User: The target is the small subunit of exodeoxyribonuclease 7 from a Marinimicrobia bacterium: MKNNKKPKNFEDALNELEKLSEMIQNDSTKLEQMVEIFERGTYLSKYCKNKLEDIDEKISLLVKENNIIEEKEIS
The starting minibinder is: MKKKKKKSKKERAYEEFLKKSPRYKKDFHNLETSLHARIILKMMKKEGMTFEEVAEFLKSEAGSDASEFLKDDELKKKVEEAEKEEKK

Structure prediction before any mutation:
């Protein structure tokens, strides 16, 4: 029952989260299905958080490197 | 005299993602919280459970990752907001 299929990219992960949201709006969704949707949603959320943290880290490193170079030119 | 180096396919994709990143951060956060809040609220209504009962149930059924997510105070607030809106 571990269907932790990795999304192709961040946009696909968001699209799947939206599909899960549509599935839960269906009044016929059963308790077992709601648990499965919750589990998949949690996995997708973690994937998206990791992707955003990776990008934020890369941006911070690029800014820091540029600032260091500019300070050395003044010296 | 600007000499532009040709950007690789990877660098272009990265720059486009950076331009969208603030929106994706906001859109992702809203979508994530809304999904989990809706699931919890639906369980509360269909099973006659309180938020705490649903959270405990999900911790036992969905594993440790769900336990950390269920500690989010923002999630509890979203469930309470959704519950108030349905009572209108």
């Amino acid at each position: 029952m571990k269907n932790n299929k990795k999304p192709k990219n961040f946009e696909d992960a968001l699209n799947e989260l939206e599909k899960l949201s549509e599935m839960i709006q269906n009044d016929s969704t059963k308790l077992e299905q709601m648990v499965e949707i919750f589990e998949r949603g949690t996995y997708l959320s973690k994937y998206c958080k990791n992707k955003l943290e990776d990008i934020d880290e890369k941006i911070s490193l690029l800014v820091k490197e540029n600032n260091i170079i500019e300070e050395k030119e003044i010296s | 005299m600007k000499k532009k180096k040709k950007k690789s396919k990877k660098e272009r994709a990265y720059e486009e993602f950076l331009k969208k990143s603030p929106r994706y951060k906001k859109d992702f956060h809203n979508l994530e919280t809304s999904l989990h809040a809706r699931i919890i609220l639906k369980m509360m209504k269909k099973e006659g459970m309180t938020f705490e009962e649903v959270a405990e149930f999900l911790k036992s059924e969905a594993g440790s990752d769900a336990s950390e997510f269920l500690k989010d105070d923002e999630l509890k607030k979203k469930v309470e907001e959704a519950e108030k809106e349905e009572k209108k």
Where do they meet?

Model: The binder's long first helix follows a largely helical, hydrophobic target surface that includes Phe10, Leu14, Ile24, Met34 and Ile55, with charged residues alongside. Its other two helices meet the target around Phe38. All structures and binding effects here are computed, not measured.

User: What do the binder edits L18S and L58Q do?

Model: The variant underperforms the start in silico. The new side chains still reach the target's Ile59 and Phe38, respectively, but polar groups probably suit those greasy partners less than leucine does.

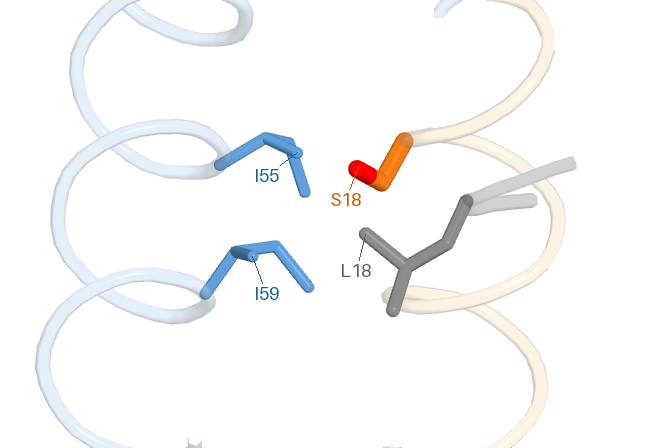
L18S near the target's Ile55 and Ile59, with the old side chain gray, the new one orange and target residues blue. The close-ups each come from a single predicted structure, whose polar contacts are dashed; the description keeps to bonds found in a majority of the models.

User: And Y14F, Y24F and I39W?

Model: Predicted binding is weaker. Without its hydroxyl, binder position 24 loses a hydrogen bond to the target's Glu11. The bulky Trp39 bonds to the backbone of target Met34 but loses target Ile37. No edit can be blamed individually.

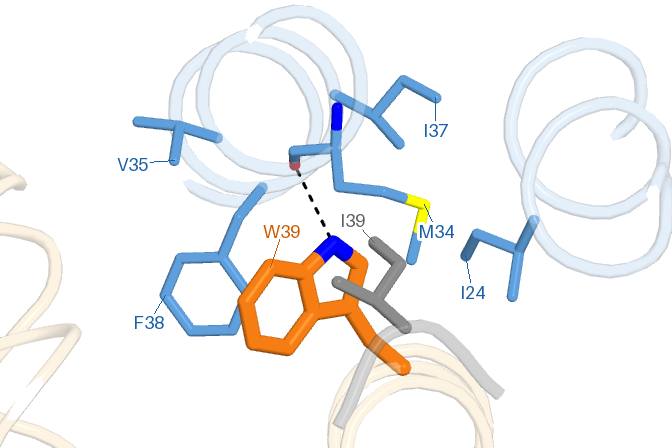
I39W among the target's Ile24, Met34, Ile37 and Phe38.

User: How about Y14V, F17L and L31K?

Model: This variant performs about like the start in silico. Binder Lys31 keeps the target's Leu14 and Leu17 against its hydrocarbon stem and adds a salt bridge to Glu18. The smaller binder residues at 14 and 17 both leave target Ile55, possibly offsetting that gain.

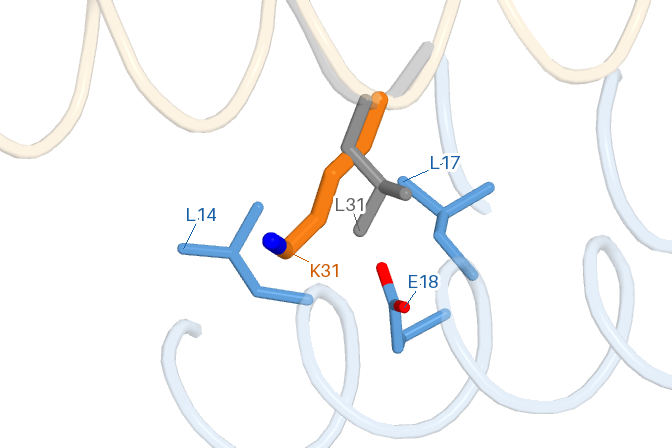
L31K beside the target's Leu14, Leu17 and Glu18.

User: What if L31K comes with K10P, A13E and A62F?

Model: That outperforms the start in silico and becomes the current lead. Binder Lys31 again pairs with target Glu18. Where alanine met only the target's Glu39, Phe62 also covers Val35 and Phe38, plausibly burying more hydrophobic surface. The binder's Pro10 and Glu13 make no lasting contact.

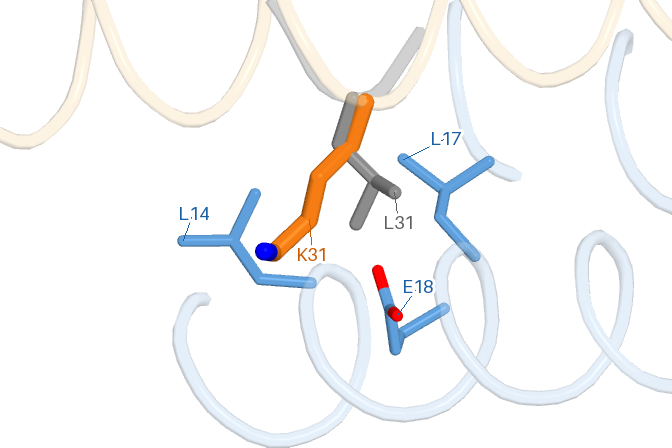
L31K with the target's Leu14, Leu17 and Glu18.

User: What about K4R, E11D and E32H?

Model: Predicted binding is essentially unchanged, so the lead stays. Binder positions 4 and 11 have no stable target partner before or after. His32 loses the salt bridge to target Lys49 but keeps the hydrogen bond to target Ser45, suggesting that the bridge is dispensable.

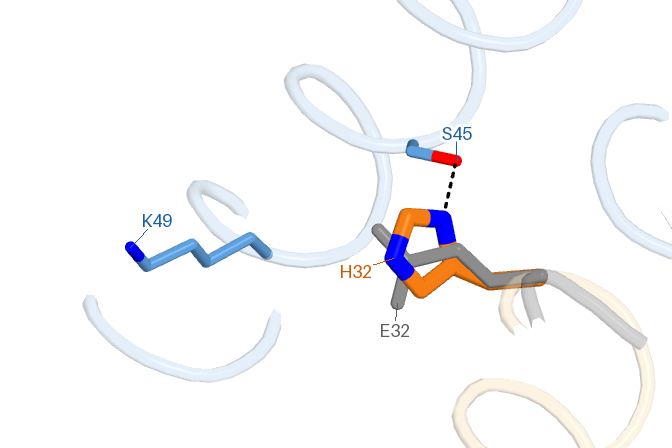
E32H near the target's Ser45 and Lys49.

User: How do M43N, F62W and D65I fare?

Model: They underperform the current lead badly in silico. The variant cannot be placed reliably on the target, so its contacts are unknown. In the lead, binder Met43 touches the target's Leu31 and Met34, Phe62 covers the Phe38 patch, and Asp65 pairs with target Lys46. Altering polarity, size and charge together may be too disruptive.

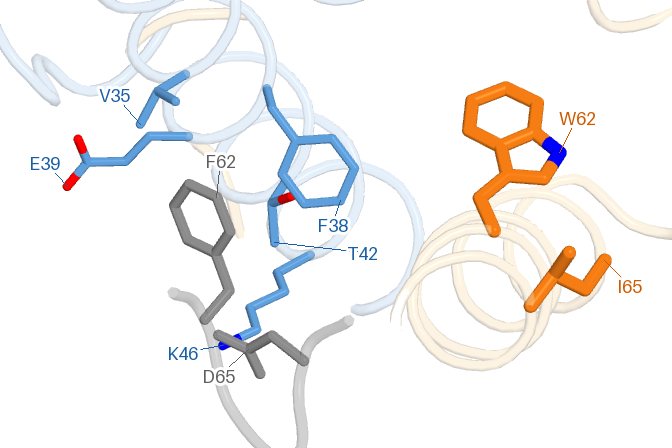
F62W and D65I laid onto the earlier design's pose, near the target's Val35, Phe38, Glu39, Thr42 and Lys46.

User: And K2H, K5R, Y24S and F57G?

Model: This variant is predicted to bind more weakly. Binder Ser24 keeps the target's Phe10 but loses Glu11. Gly57 gives up the target's Leu31 and Val35, and glycine may also loosen the binder's second helix. Neither loop edit makes a steady contact.

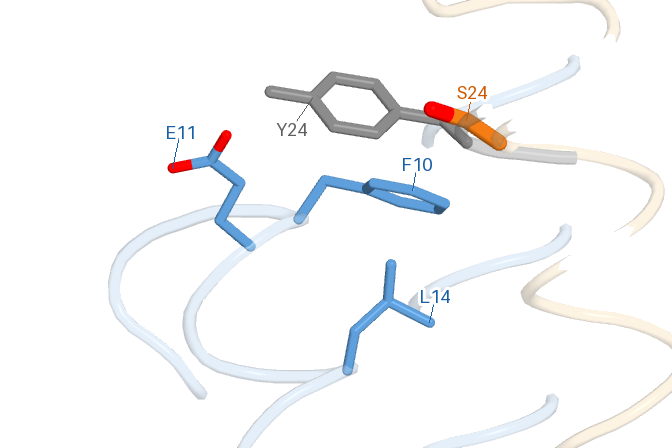
Y24S beside the target's Phe10, Glu11 and Leu14.

User: What happens with L35I and A66P?

Model: Predicted binding is far weaker. Binder Ile35 retains the target's Leu20 and Ser21 and adds Ile37, while position 66 loses only a glancing touch on target Phe38. Those contacts hardly explain the drop. Proline may distort the binder's third helix, though the edits aren't tested separately.

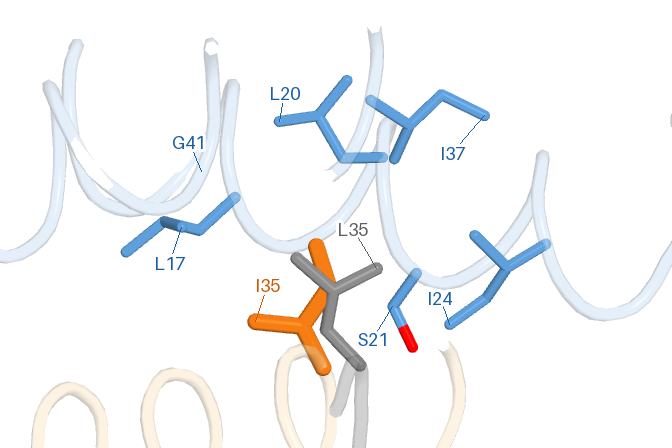
L35I among the target's Leu17, Leu20, Ser21, Ile24 and Ile37.

User: What about F17L with D27R?

Model: The pair outperforms the current lead in silico and replaces it. Binder Leu17 touches the target's Ile55, Lys58 and Ile59, where phenylalanine met only Ile55. Arg27 keeps target Leu14 and adds a salt bridge to target Glu11, which aspartate would tend to repel. Binder Glu13 now pairs with target Lys58 too. F17L appeared in a neutral variant earlier, so the arginine or the context may matter.

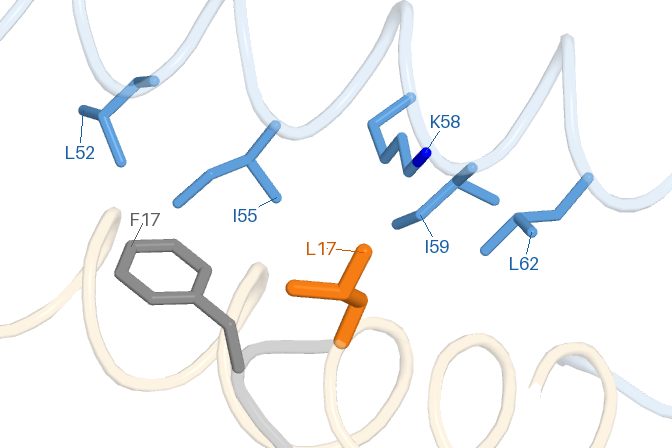
F17L near the target's Ile55, Lys58 and Ile59.

User: And Y14W with S21Y?

Model: They underperform in silico. In the current lead, binder Tyr14 spans the target's Ile59, Leu62, Val63, Ile68 and Glu70, but tryptophan keeps only Ile59. Binder Tyr21 gains contacts around target Leu52 and Ile55 while losing serine's hydrogen bond to Asp56. The larger rings may fit less well.

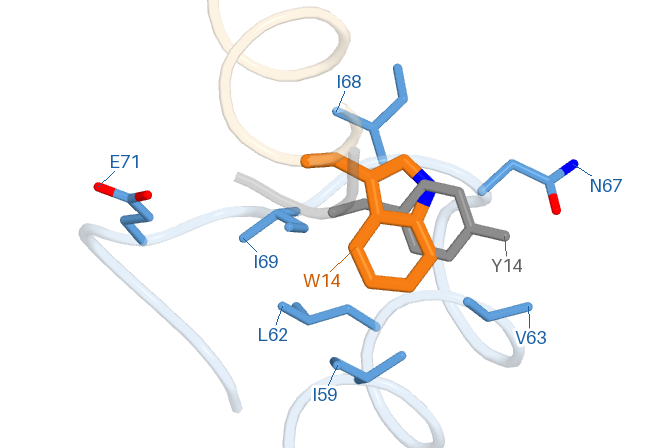
Y14W near the target's Ile59, Leu62, Val63 and Ile68.

User: What do F28L and F62W do?

Model: They are predicted to weaken binding. Binder Leu28 misses the target's Leu17 and Leu52, which phenylalanine reached. Trp62 hydrogen-bonds to target Glu39 but leaves Val35 and Phe38. Both changes shed hydrophobic contact, a likely cost.

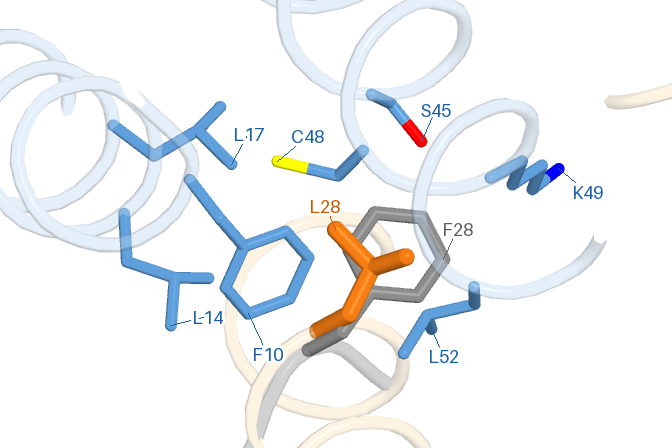
F28L among the target's Leu14, Leu17, Ser45, Cys48, Lys49 and Leu52.

User: How about E47K and F69T?

Model: The variant underperforms the current lead in silico. Binder position 47 still touches target Leu31 despite its reversed charge. Thr69 loses phenylalanine's contact with target Phe38, probably because it is too short.

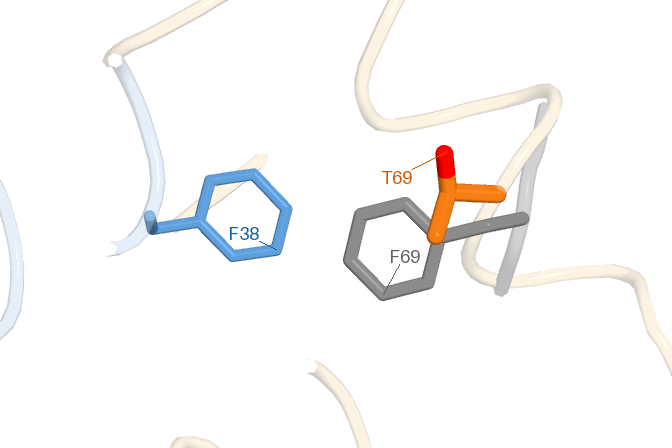
F69T beside the target's Phe38.

User: And E47V with E68D?

Model: Predicted binding is about the same, and the lead stands. Binder Val47 keeps the contact with target Leu31. The shorter Asp68 loses a salt bridge to target Lys49, and binder Asp65 loses its bridge to target Lys46, so neither pairing seems essential.

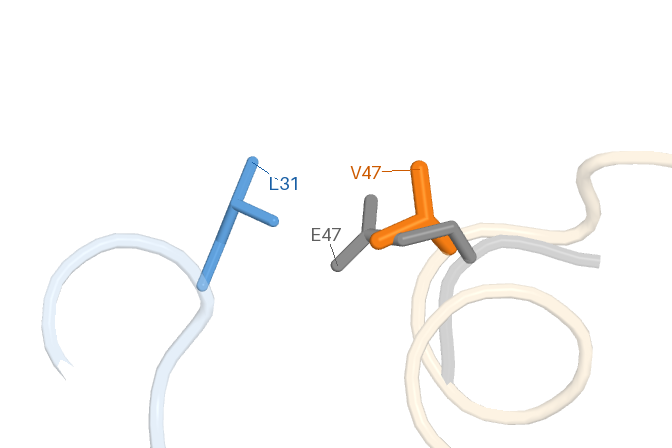
E47V beside the target's Leu31.

User: What about E32A, I39V and K42Y?

Model: This variant is predicted to bind more weakly. Binder Ala32 cannot bond to the target's Ser45 or Lys49. Val39 loses the target's Ile24 and Ile37, though it gains Met34. Tyr42 keeps only target Met34, giving up Ile24, Gln25 and lysine's salt bridge to Asp27. Any of these losses could contribute.

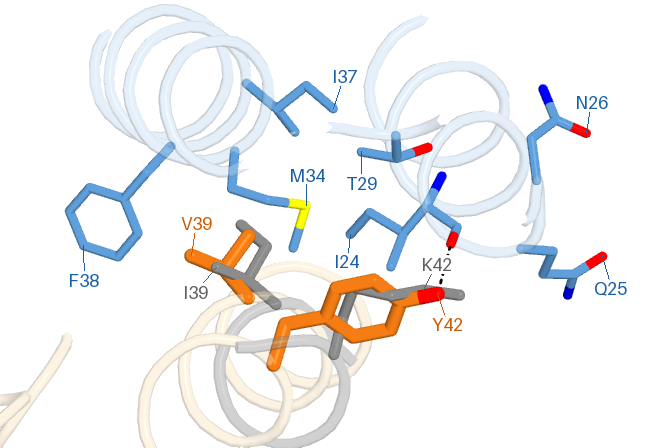
K42Y and I39V near the target's Ile24, Gln25, Met34, Ile37 and Phe38.

User: How do L18V, S21I and F28Y compare?

Model: They underperform in silico. Binder position 18 only grazes target Ile59 either way. Ile21 trades a hydrogen bond with target Asp56 for contact with Ile55. Tyr28 loses the target's Leu14 and Leu17, perhaps because its hydroxyl is unwelcome among leucines.

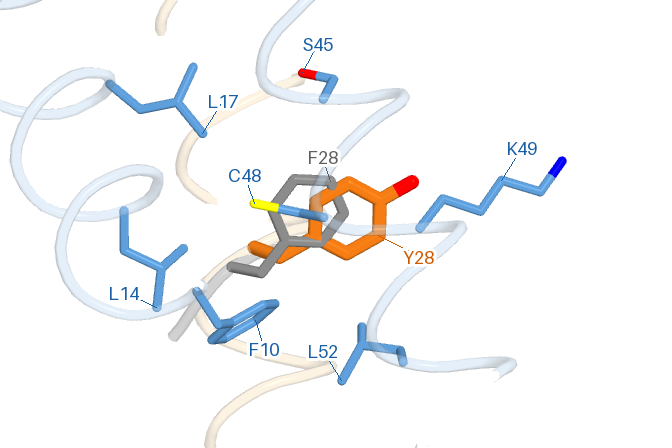
F28Y among the target's Leu14, Leu17, Cys48 and Leu52.

User: And L18R, S21K and Y24L?

Model: Tighter binding is predicted, making this the current lead. Binder Arg18 lies against the target's Ile59 and forms a salt bridge with Glu70. Lys21 rests on target Ile55 and takes over the bridge to Asp56 from binder Lys25. Leu24 keeps target Phe10 but loses Ile55. Long, positive side chains probably suit this mix of hydrophobic and acidic residues.

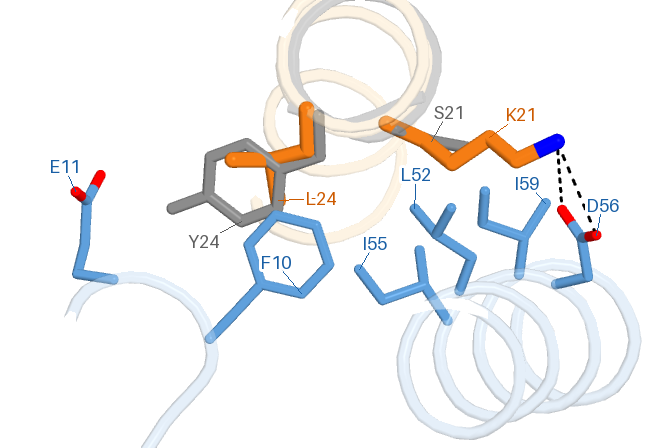
S21K and Y24L near the target's Phe10, Ile55 and Asp56.

User: What about E61R with F69M?

Model: The variant outperforms the current lead in silico, and both edits are kept. Binder Glu61 only brushed target Val35, whereas Arg61 forms a salt bridge with target Glu32. Met69 preserves the contact with target Phe38 that threonine lost. The new charge pair is a plausible, unproven source of the gain.

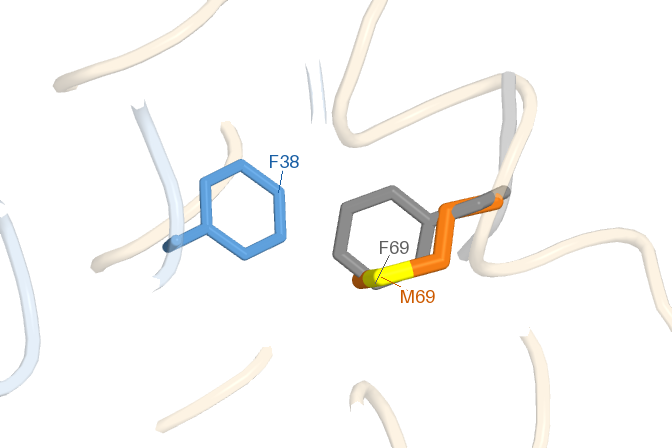
F69M beside the target's Phe38.

User: Which design is best overall?

Model: That last variant, which far outperforms the start in silico and has a confidently modelled interface. It carries K10P, A13E, F17L, L18R, S21K, Y24L, D27R, L31K, E61R, A62F and F69M.
Its sequence is: MKKKKKKSKPEREYEELRKKKPRLKKRFHNKETSLHARIILKMMKKEGMTFEEVAEFLKSRFGSDASEMLKDDELKKKVEEAEKEEKK

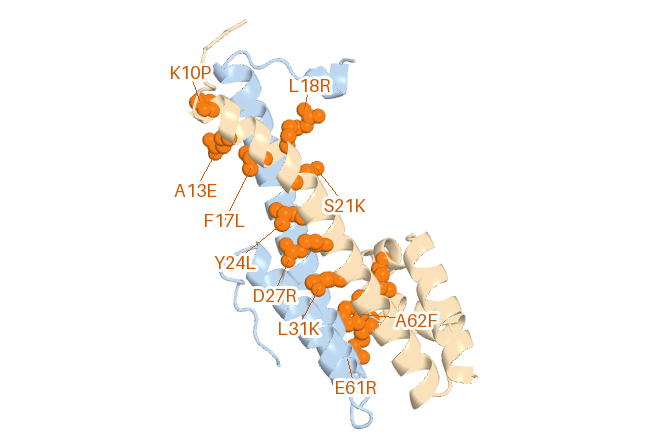
The final complex, with the target pale blue, the binder pale orange and side chains that differ from the start as orange spheres.

User: So what does this target want from a binder?

Model: The predictions favor a hydrophobic core edged with positive charges, although the edits come in groups and individual roles are inferred. Along the binder's first helix, Tyr14 and Leu17 cover the target's Ile59 region, Leu24 meets target Phe10, Phe28 sits by the target's Leu14 and Leu17, and Leu35, Ile39 and Met43 continue the nonpolar stripe. The binder's Phe57, Leu58, Phe62 and Met69 supply sizeable hydrophobic side chains around the target's Val35 and Phe38.

Lysine or arginine is favored at binder positions 18, 21, 27, 31, 42 and 61, which in the final model pair with the target's Glu73, Asp56, Glu11, Glu18, Asp27 and Glu32, respectively. Binder position 32 seems to prefer a hydrogen-bonding partner for target Ser45.

The predictions argue against tryptophan at binder positions 14, 39 and 62, leucine or tyrosine at 28, small or polar replacements around the target's Val35 and Phe38, and proline at binder position 66.